Scientist: The target is a glyoxalase/fosfomycin resistance/dioxygenase domain-containing protein from an arthropod, and the sequence we have may be only one domain of it. The binder is a nanobody. Both chains are numbered sequentially, so the nanobody numbers follow no antibody scheme.
Target sequence: MSGGLSDQEAAKCCSEPDPATRDFIMQQTMYRIKDPKASLDFYTRVLGMRLLQKLDFPEMKFSLYFMGFEESVPETGSREERARWAFSRKATIELTQ
Starting nanobody: QVQLVESGGGLVQPGRSLRLSCAASGYIYDIYIMAWYRQAPGKQRELVASITRHGTTGYADSVKGRFTISRDNGKNTVYLQMNSLKPEDTAVYYCNVPLFDYWGQGTQVTVSS

Modelled complex:
């Protein structure tokens, strides 16, 4: 007998959301990258994402590229306001070099 | 908008360990990246270690292999485990949020016999 649950068993293991977490969303995940040029081309051209925010921390020796499916990126506001906006978007990916 | 409170400093002998904590309060997205800096008397403040929301870390060469930064996102707290302490590690250690330039008041670490 294989190690997988049947479809019926899997469904029985699922419960209604707890009221405290019912409104939770998958907000962000992270992926380490080596070549940001290649990754940016792939995520924008192939997957149709936009670059929401780029943050560079040279003293800390990393850069962050936030990708998502927003229809547009705000052109106004401070860089701090834009970072807060990007960090709070739904279903984003942090690409970490 | 963010308050940072360091703790865990003290006087220890060379070769011993200390663990620093930094409790953060305020808007959770402001603490996306957190860092420890230190400043010894007569020297410029220097980066010691950094950590992102997702646990990506960086270390100054002088502490690499001896210090470990970690965070507990459930408690909004960042830790610096300092092992194999040397007299040259003597400094005031500051918790920092680099993206928004927030600083704690610092905690003194003194490594001496």
């Amino acid at each position: 007998m294989s190690g997988g649950l049947s479809d019926q068993e899997a469904a029985k293991c699922c419960s209604e959301p707890d009221p405290a977490t019912r409104d939770f969303i998958m907000q962000q995940t992270m992926y380490r990258i080596k070549d940001p040029k290649a990754s940016l081309d792939f995520y924008t051209r192939v997957l149709g994402m936009r670059l929401l925010q780029k943050l560079d921390f040279p003293e800390m020796k990393f850069s962050l590229y936030f990708m998502g499916f927003e229809e547009s990126v705000p052109e106004t506001g401070s860089r701090e306001e834009r970072a807060r906006w990007a960090f709070s978007r739904k279903a984003t990916i942090e690409l970490t070099q | 908008q963010v308050q940072l409170v360091e703790s865990g400093g003290g006087l220890v002998q060379p070769g011993r360990s200390l663990r620093l904590s930094c409790a953060a309060s305020g808007y959770i997205y402001d603490i996306y990246i957190m860092a420890w800096y230190r400043q010894a008397p007569g020297k410029q403040r220097e980066l010691v270690a950094s950590i992102t929301r997702h646990g990506t870390t960086g270390y100054a060469d002088s502490v690499k292999g001896r210090f470990t930064i970690s965070r507990d996102n459930g408690k909004n707290t960042v830790y610096l485990q300092m092992n194999s302490l040397k007299p040259e590690d003597t400094a005031v250690y500051y918790c920092n949020v680099p993206l928004f330039d927030y600083w704690g008041q610092g905690t003194q670490v003194t490594v001496s016999s």
What does the site look like?

Colleague: It combines a greasy patch with a charged rim. Strands supply Leu55, Phe57, Phe62, Leu64 and Phe66, and a helix adds Phe87. Around them lie Gln27, Gln28, Glu59, Met60, Glu80, Arg84 and Glu94. In the starting model, the nanobody's CDR1 tyrosines, its CDR2 and the short CDR3 all reach this surface. The structures and the binding effects we discuss are computed; none has been measured.

Scientist: The starting design is the first parent. Trial 1 is His54Phe, in CDR2. Does it likely improve, impair or maintain binding?

Colleague: It likely maintains binding, by prediction, so the parent stays. His54 hydrogen-bonds to the target's Gln28 and lies against Gln28, Thr29 and Met30. Phe54 gives up the hydrogen bond but covers the same three residues. Keeping an aromatic ring there may offset the lost polar contact.

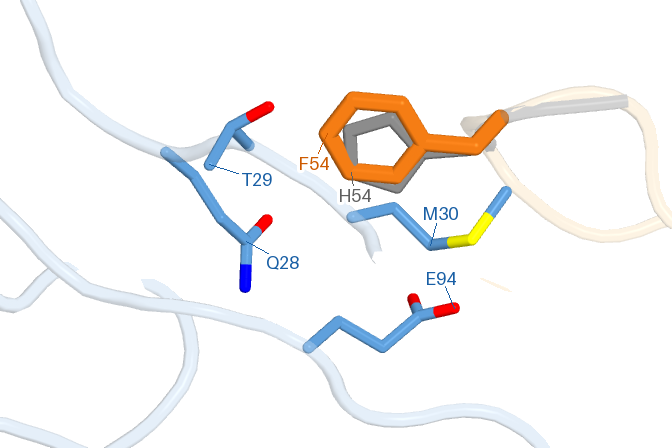
His54Phe beside target residues Gln28, Thr29, Met30 and Glu94, with the old side chain in gray, the new one in orange and the target in blue. Throughout, dashed lines are the polar contacts of just the one model drawn; the discussion ignores those that don't recur across predictions.

Scientist: Trial 2 is Tyr102Leu, near the end of CDR3. What happens to predicted affinity?

Colleague: Predicted affinity falls, and the parent is kept. Tyr102 makes only slight contact with the target's Arg84, and Leu102 can't be placed with confidence. Leucine lacks tyrosine's ring and hydroxyl, which may matter, but such a thin contact doesn't really explain the drop.

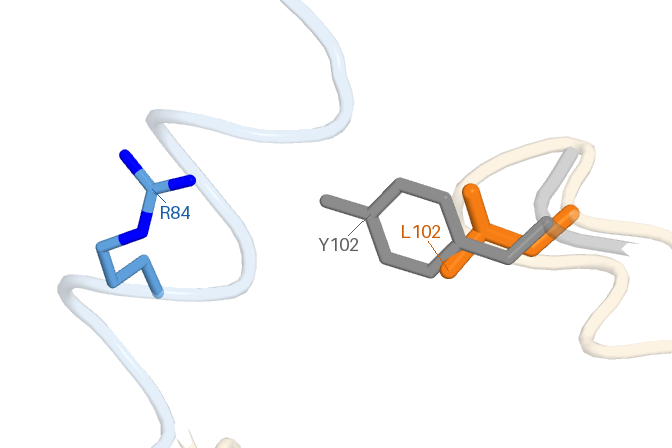
Tyr102Leu beside target residue Arg84.

Scientist: Trial 3 pairs Arg53Gln in CDR2 with Tyr102Arg in CDR3. True or false: this variant and the parent bind about equally?

Colleague: False; the variant is predicted to bind worse, and the parent stands. Arg53 loses its hydrogen bond to the target's Gln27, and neither Gln53 nor Arg102 holds a lasting contact. Ile33, His54 and Pro98 each gain a contact, without rescuing the prediction. Arg102 might be repelled by the like-charged Arg84, but the two substitutions came together, so the blame can't be divided.

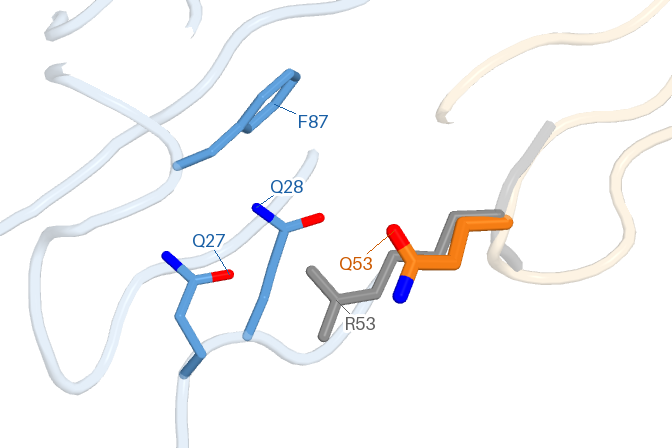
Arg53Gln beside target residues Gln27, Gln28 and Phe87.

Scientist: Trial 4 is Ser50Gly, in CDR2. Should it go into the affinity-maturation round?

Colleague: Yes; it is predicted to boost binding, and the Gly50 variant becomes the parent. Ser50 rests on the target's Met60, which Gly50 hardly meets. Around it, though, Ile33 now reaches Met60, Thr52 reaches Leu64 and Thr56 reaches Phe62. Ile33 does lose Phe62, and Tyr37 loses Glu59. A plausible reading is that the smaller residue lets its neighbors settle more closely.

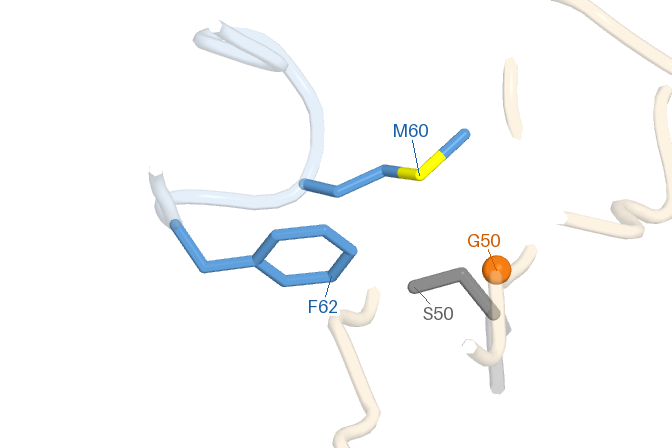
Ser50Gly beside target residues Met60 and Phe62.

Scientist: Trial 5 brings back His54Phe, now with Leu99Ile in CDR3. Does the nanobody bind better with both?

Colleague: Yes, better, according to the prediction, and the pair joins Gly50 in the new parent. Phe54 again trades the hydrogen bond to Gln28 for contact with Gln28, Thr29 and Met30. Ile99 covers the same target residues as Leu99 did: Leu55, Phe57 and Phe87. Arg53 also gains a hydrogen bond to Gln28. Both new side chains are nonpolar, which may suit the surface, but the trial doesn't show which one helps.

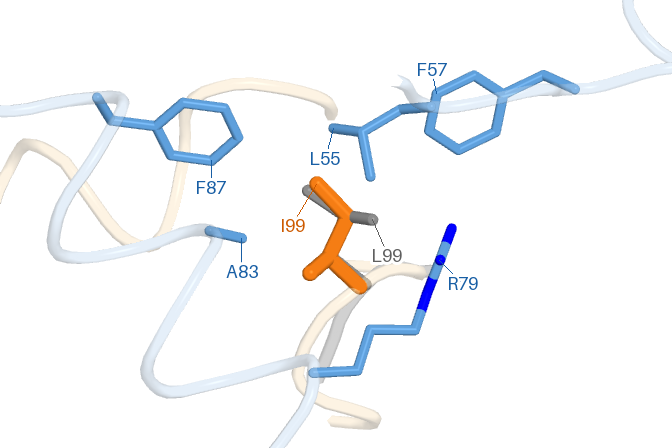
Leu99Ile beside target residues Leu55, Phe57, Arg79, Ala83 and Phe87.

Scientist: Trial 6 puts threonine at two places, Tyr32Thr in CDR1 and Ile99Thr in CDR3. Does that improve binding?

Colleague: No, the prediction is much worse binding, so the parent holds. Tyr32 hydrogen-bonds to the target's Gln28 and Glu94 and also covers Phe66 and Phe87; Thr32 keeps only Phe87. Thr99 merely grazes the surface that Ile99 covered. Smaller, more polar side chains probably leave the greasy patch exposed, though the two effects can't be separated.

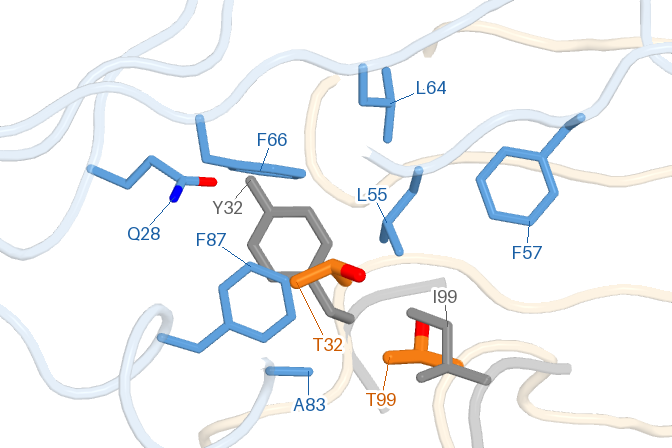
Tyr32Thr and Ile99Thr beside target residues Gln28, Leu55, Phe57, Leu64, Phe66, Ala83 and Phe87.

Scientist: Trial 7 is Tyr29Trp, in CDR1. What is the likely effect?

Colleague: It likely maintains binding, as far as the prediction can tell, and the parent doesn't change. Trp29 lies against the same target residues as Tyr29: Gln27, Phe87 and Ser88. One large aromatic seems able to stand in for the other here.

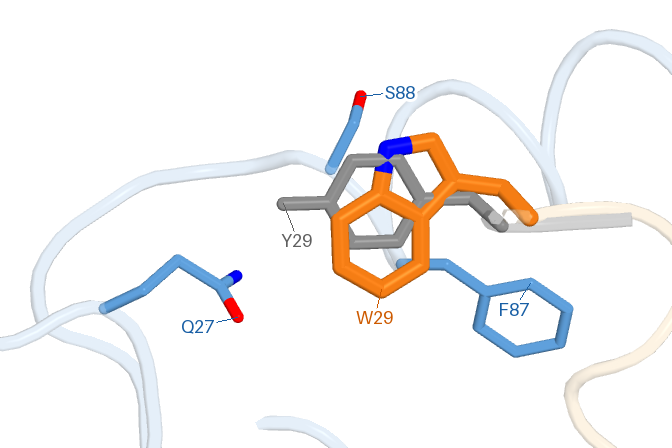
Tyr29Trp beside target residues Gln27, Phe87 and Ser88.

Scientist: Trial 8 joins Gly58Tyr, just past the CDR2 contacts, with Ile99Asn in CDR3. How does predicted affinity respond?

Colleague: Predicted affinity falls sharply, and the parent remains. Tyr58 does gain contact with the target's Met60 and Phe62. Asn99, however, keeps only Phe57, losing Leu55 and Phe87, and Tyr29 drops all its contacts. A polar amide is probably a poor match for that nonpolar surface, but Tyr58 may share the blame.

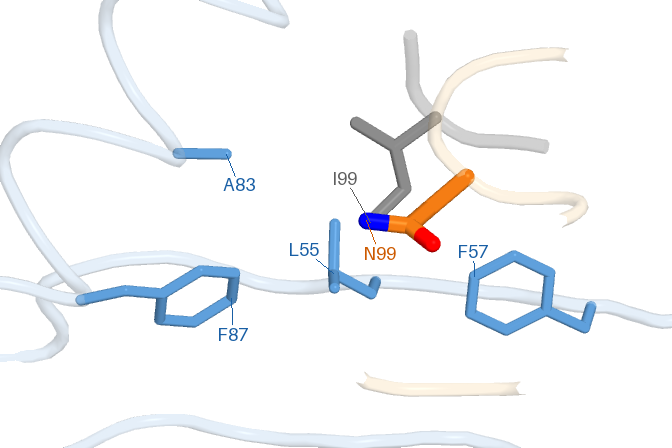
Ile99Asn beside target residues Leu55, Phe57, Ala83 and Phe87.

Scientist: Trial 9 is Phe100Asp, in CDR3. True or false: the variant matches the parent?

Colleague: False; the variant is predicted to bind far worse, and the parent is retained. Phe100 sits against the target's Glu80, Arg84 and Phe87. Asp100 instead places a negative charge close to Glu80, also negative, and repulsion between them is the likely problem. Tyr27 and Tyr29 lose contacts too.

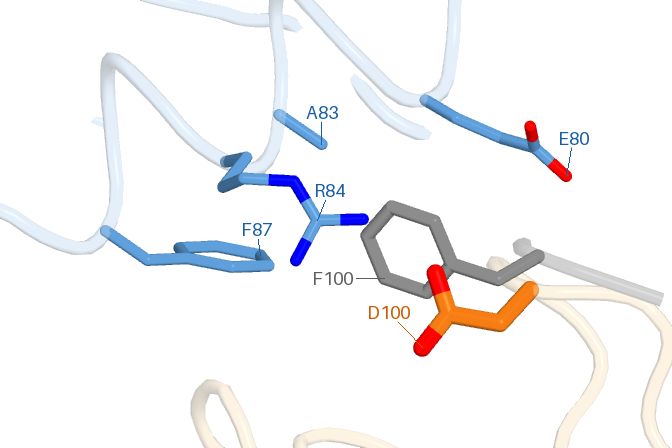
Phe100Asp beside target residues Glu80, Ala83, Arg84 and Phe87.

Scientist: Trial 10 is Phe54Pro, in CDR2. Is it one for the affinity-maturation round?

Colleague: No; it is predicted to undermine binding, and the parent stays in place. Phe54 spans the target's Gln28, Thr29 and Met30, while Pro54 reaches only Met30. The hydrogen bond from Arg53 to Gln28 goes as well. Proline is smaller and has no aromatic ring, so it probably covers too little of this strand.

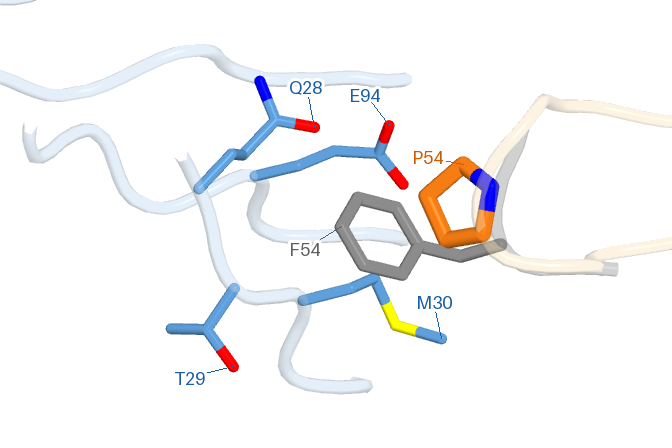
Phe54Pro beside target residues Gln28, Thr29, Met30 and Glu94.

Scientist: Trial 11 is Gly50Ser, which restores the starting residue in the current parent. Does the nanobody bind better with it?

Colleague: No, much worse, the prediction says, so Gly50 stays. Ser50 regains its contact with the target's Met60, yet the salt bridge between the nanobody's Asp61 and the target's Lys61 disappears. Even a small added side chain may disturb its surroundings here. This agrees in direction with the Ser50Gly trial.

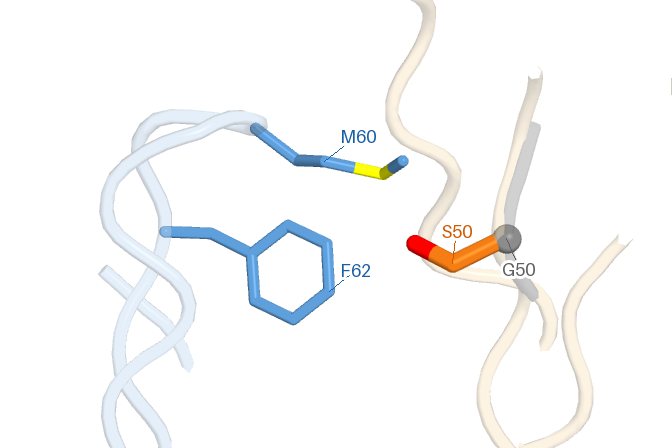
Gly50Ser beside target residues Met60 and Phe62.

Scientist: Trial 12 is Phe54Ile. Does a branched aliphatic side chain improve binding?

Colleague: No, binding is predicted to be much worse, and the parent is unchanged. Ile54 still meets Gln28, Thr29 and Met30, and two hydrogen bonds appear elsewhere. Against that, Tyr29, Tyr32 and Ile33 each lose a contact. The missing aromatic ring may matter, but the contacts don't account for so large a drop.

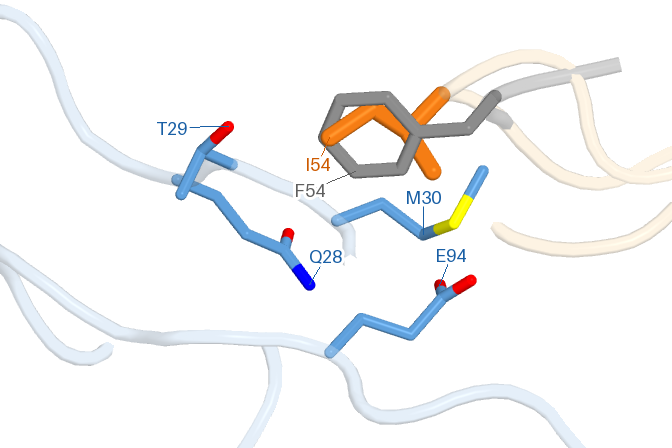
Phe54Ile beside target residues Gln28, Thr29, Met30 and Glu94.

Scientist: Trial 13 is Tyr29Glu, in CDR1. Improve, impair or maintain?

Colleague: It likely impairs binding, on the model's evidence, and the parent carries on. Tyr29 touches the target's Gln27, Phe87 and Ser88; Glu29 only brushes Phe87. Arg53 also loses its hydrogen bonds to Gln27 and Gln28. A charged side chain is probably a weak substitute for an aromatic one beside Phe87.

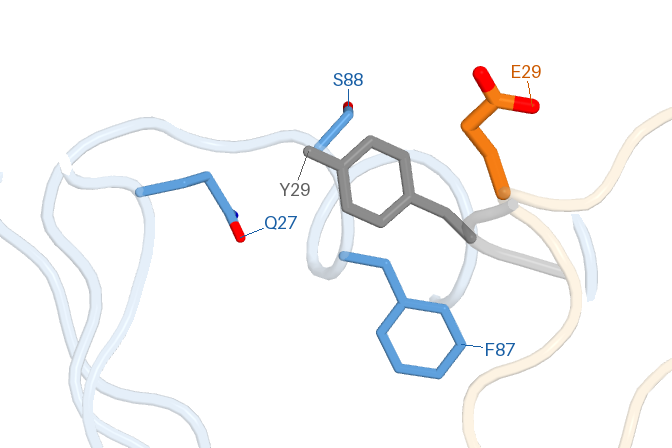
Tyr29Glu beside target residues Gln27, Phe87 and Ser88.

Scientist: Trial 14 combines Tyr32Trp in CDR1 with Arg53Ser in CDR2. Describe the change in predicted affinity.

Colleague: Predicted affinity falls steeply, so the parent is not replaced. Trp32 keeps a hydrogen bond to the target's Glu94 and contact with Gln28 and Phe87, but loses the hydrogen bond to Gln28 and the contact with Phe66. Ser53 loses both of Arg53's hydrogen bonds, to Gln27 and Gln28, perhaps because it is too short. The trial can't say which substitution costs more.

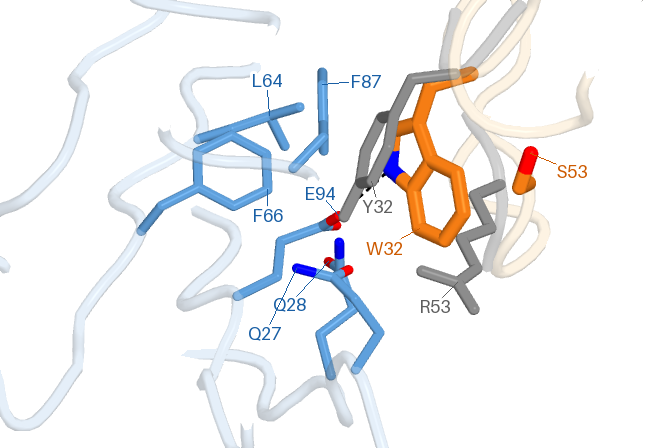
Tyr32Trp and Arg53Ser beside target residues Gln27, Gln28, Leu64, Phe66, Phe87 and Glu94.

Scientist: Trial 15 changes CDR3 twice, with Pro98Glu and Phe100Met. Equal to the parent, true or false?

Colleague: False; the variant is predicted to bind better, and it becomes the parent. Pro98 makes only light contact with the target's Phe57 and Met60, whereas Glu98 lies firmly against both. Met100 keeps Phe100's contacts with Glu80, Arg84 and Phe87 and adds Ala83. Ile99 loses Phe87. Methionine's nonpolar side chain plausibly suits this mixed surface, but the gain belongs to the pair.

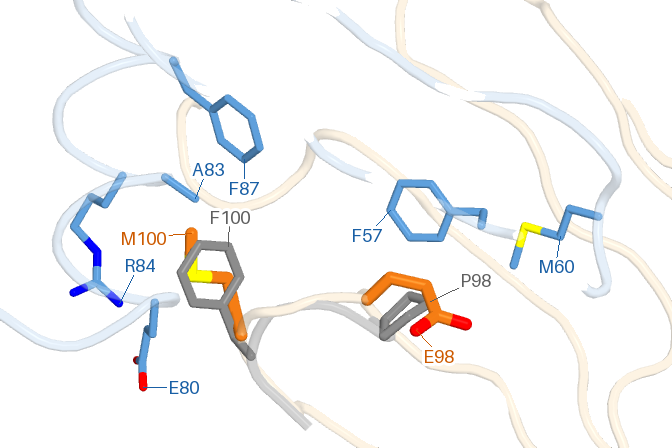
Phe100Met and Pro98Glu beside target residues Phe57, Met60, Glu80, Ala83, Arg84 and Phe87.

Scientist: Trial 16 sets Tyr29Trp alongside Gly50Arg. Should this pair go forward?

Colleague: No; it is predicted to undermine binding badly, and the parent stays. Arg50 forms a salt bridge with the target's Glu59 and touches Phe57. Meanwhile Asp61 loses its salt bridge with Lys61, Glu98 loses Phe57 and Met60, and Trp29 loses Phe87. Tyr29Trp alone was roughly neutral in an earlier parent, so suspicion falls on the bulky Arg50, without proof.

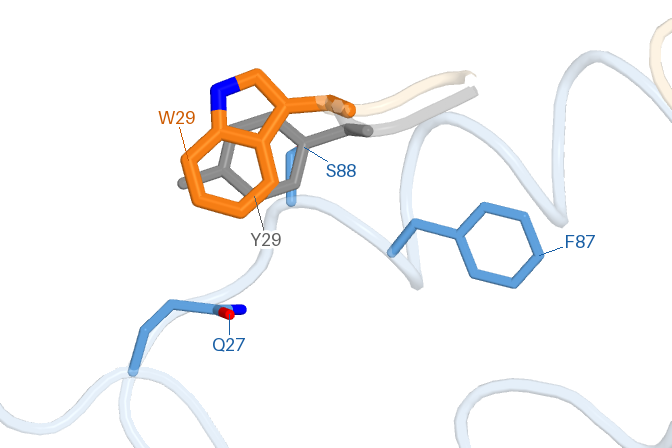
Tyr29Trp beside target residues Gln27, Phe87 and Ser88.

Scientist: Which design is the overall best, then?

Colleague: The parent from trial 15, which carries Ser50Gly, His54Phe, Pro98Glu, Leu99Ile and Phe100Met. It is predicted to bind far better than the starting design, and its modelled interface is held with moderate confidence.
Final nanobody: QVQLVESGGGLVQPGRSLRLSCAASGYIYDIYIMAWYRQAPGKQRELVAGITRFGTTGYADSVKGRFTISRDNGKNTVYLQMNSLKPEDTAVYYCNVEIMDYWGQGTQVTVSS

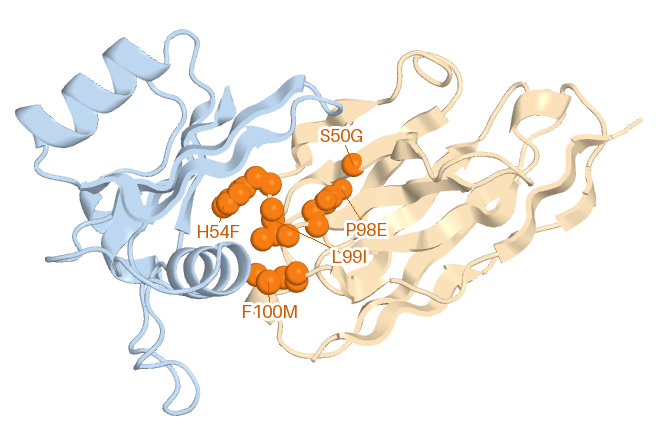
The whole final complex, with the target in pale blue, the nanobody in pale orange and the side chains that differ from the start as orange spheres.

Scientist: What does this target want from a binder?

Colleague: The predictions favor aromatic residues in CDR1. Position 29 tolerates tyrosine or tryptophan but not glutamate. Tyr32 combines hydrogen bonds to Gln28 and Glu94 with cover for Phe66 and Phe87, and both variants that replaced it fared far worse, though each carried a second substitution.

In CDR2, they favor glycine at position 50, where serine and, in a paired trial, arginine did worse despite gaining contacts of their own. Position 54 suits an aromatic ring against Gln28, Thr29 and Met30: histidine and phenylalanine ranked alike in the starting design, while proline and isoleucine fell behind phenylalanine later. Arg53 looks worth keeping for its hydrogen bonds to Gln27 and Gln28, although it was only ever changed alongside another residue.

In CDR3, position 99 calls for a nonpolar side chain over Leu55 and Phe57; threonine and asparagine went with large losses, again in pairs. Position 100 accepts phenylalanine or methionine near Glu80, Arg84 and Phe87, and aspartate should be avoided beside Glu80. Glu98 is promising but untested apart from Met100. Tyr102 is best left alone, for reasons the contacts leave unclear.

The broad lesson is to cover the greasy patch with nonpolar and aromatic side chains, match charges at the rim, and not judge a substitution by its own new contacts alone, since gains at one position often came with losses nearby.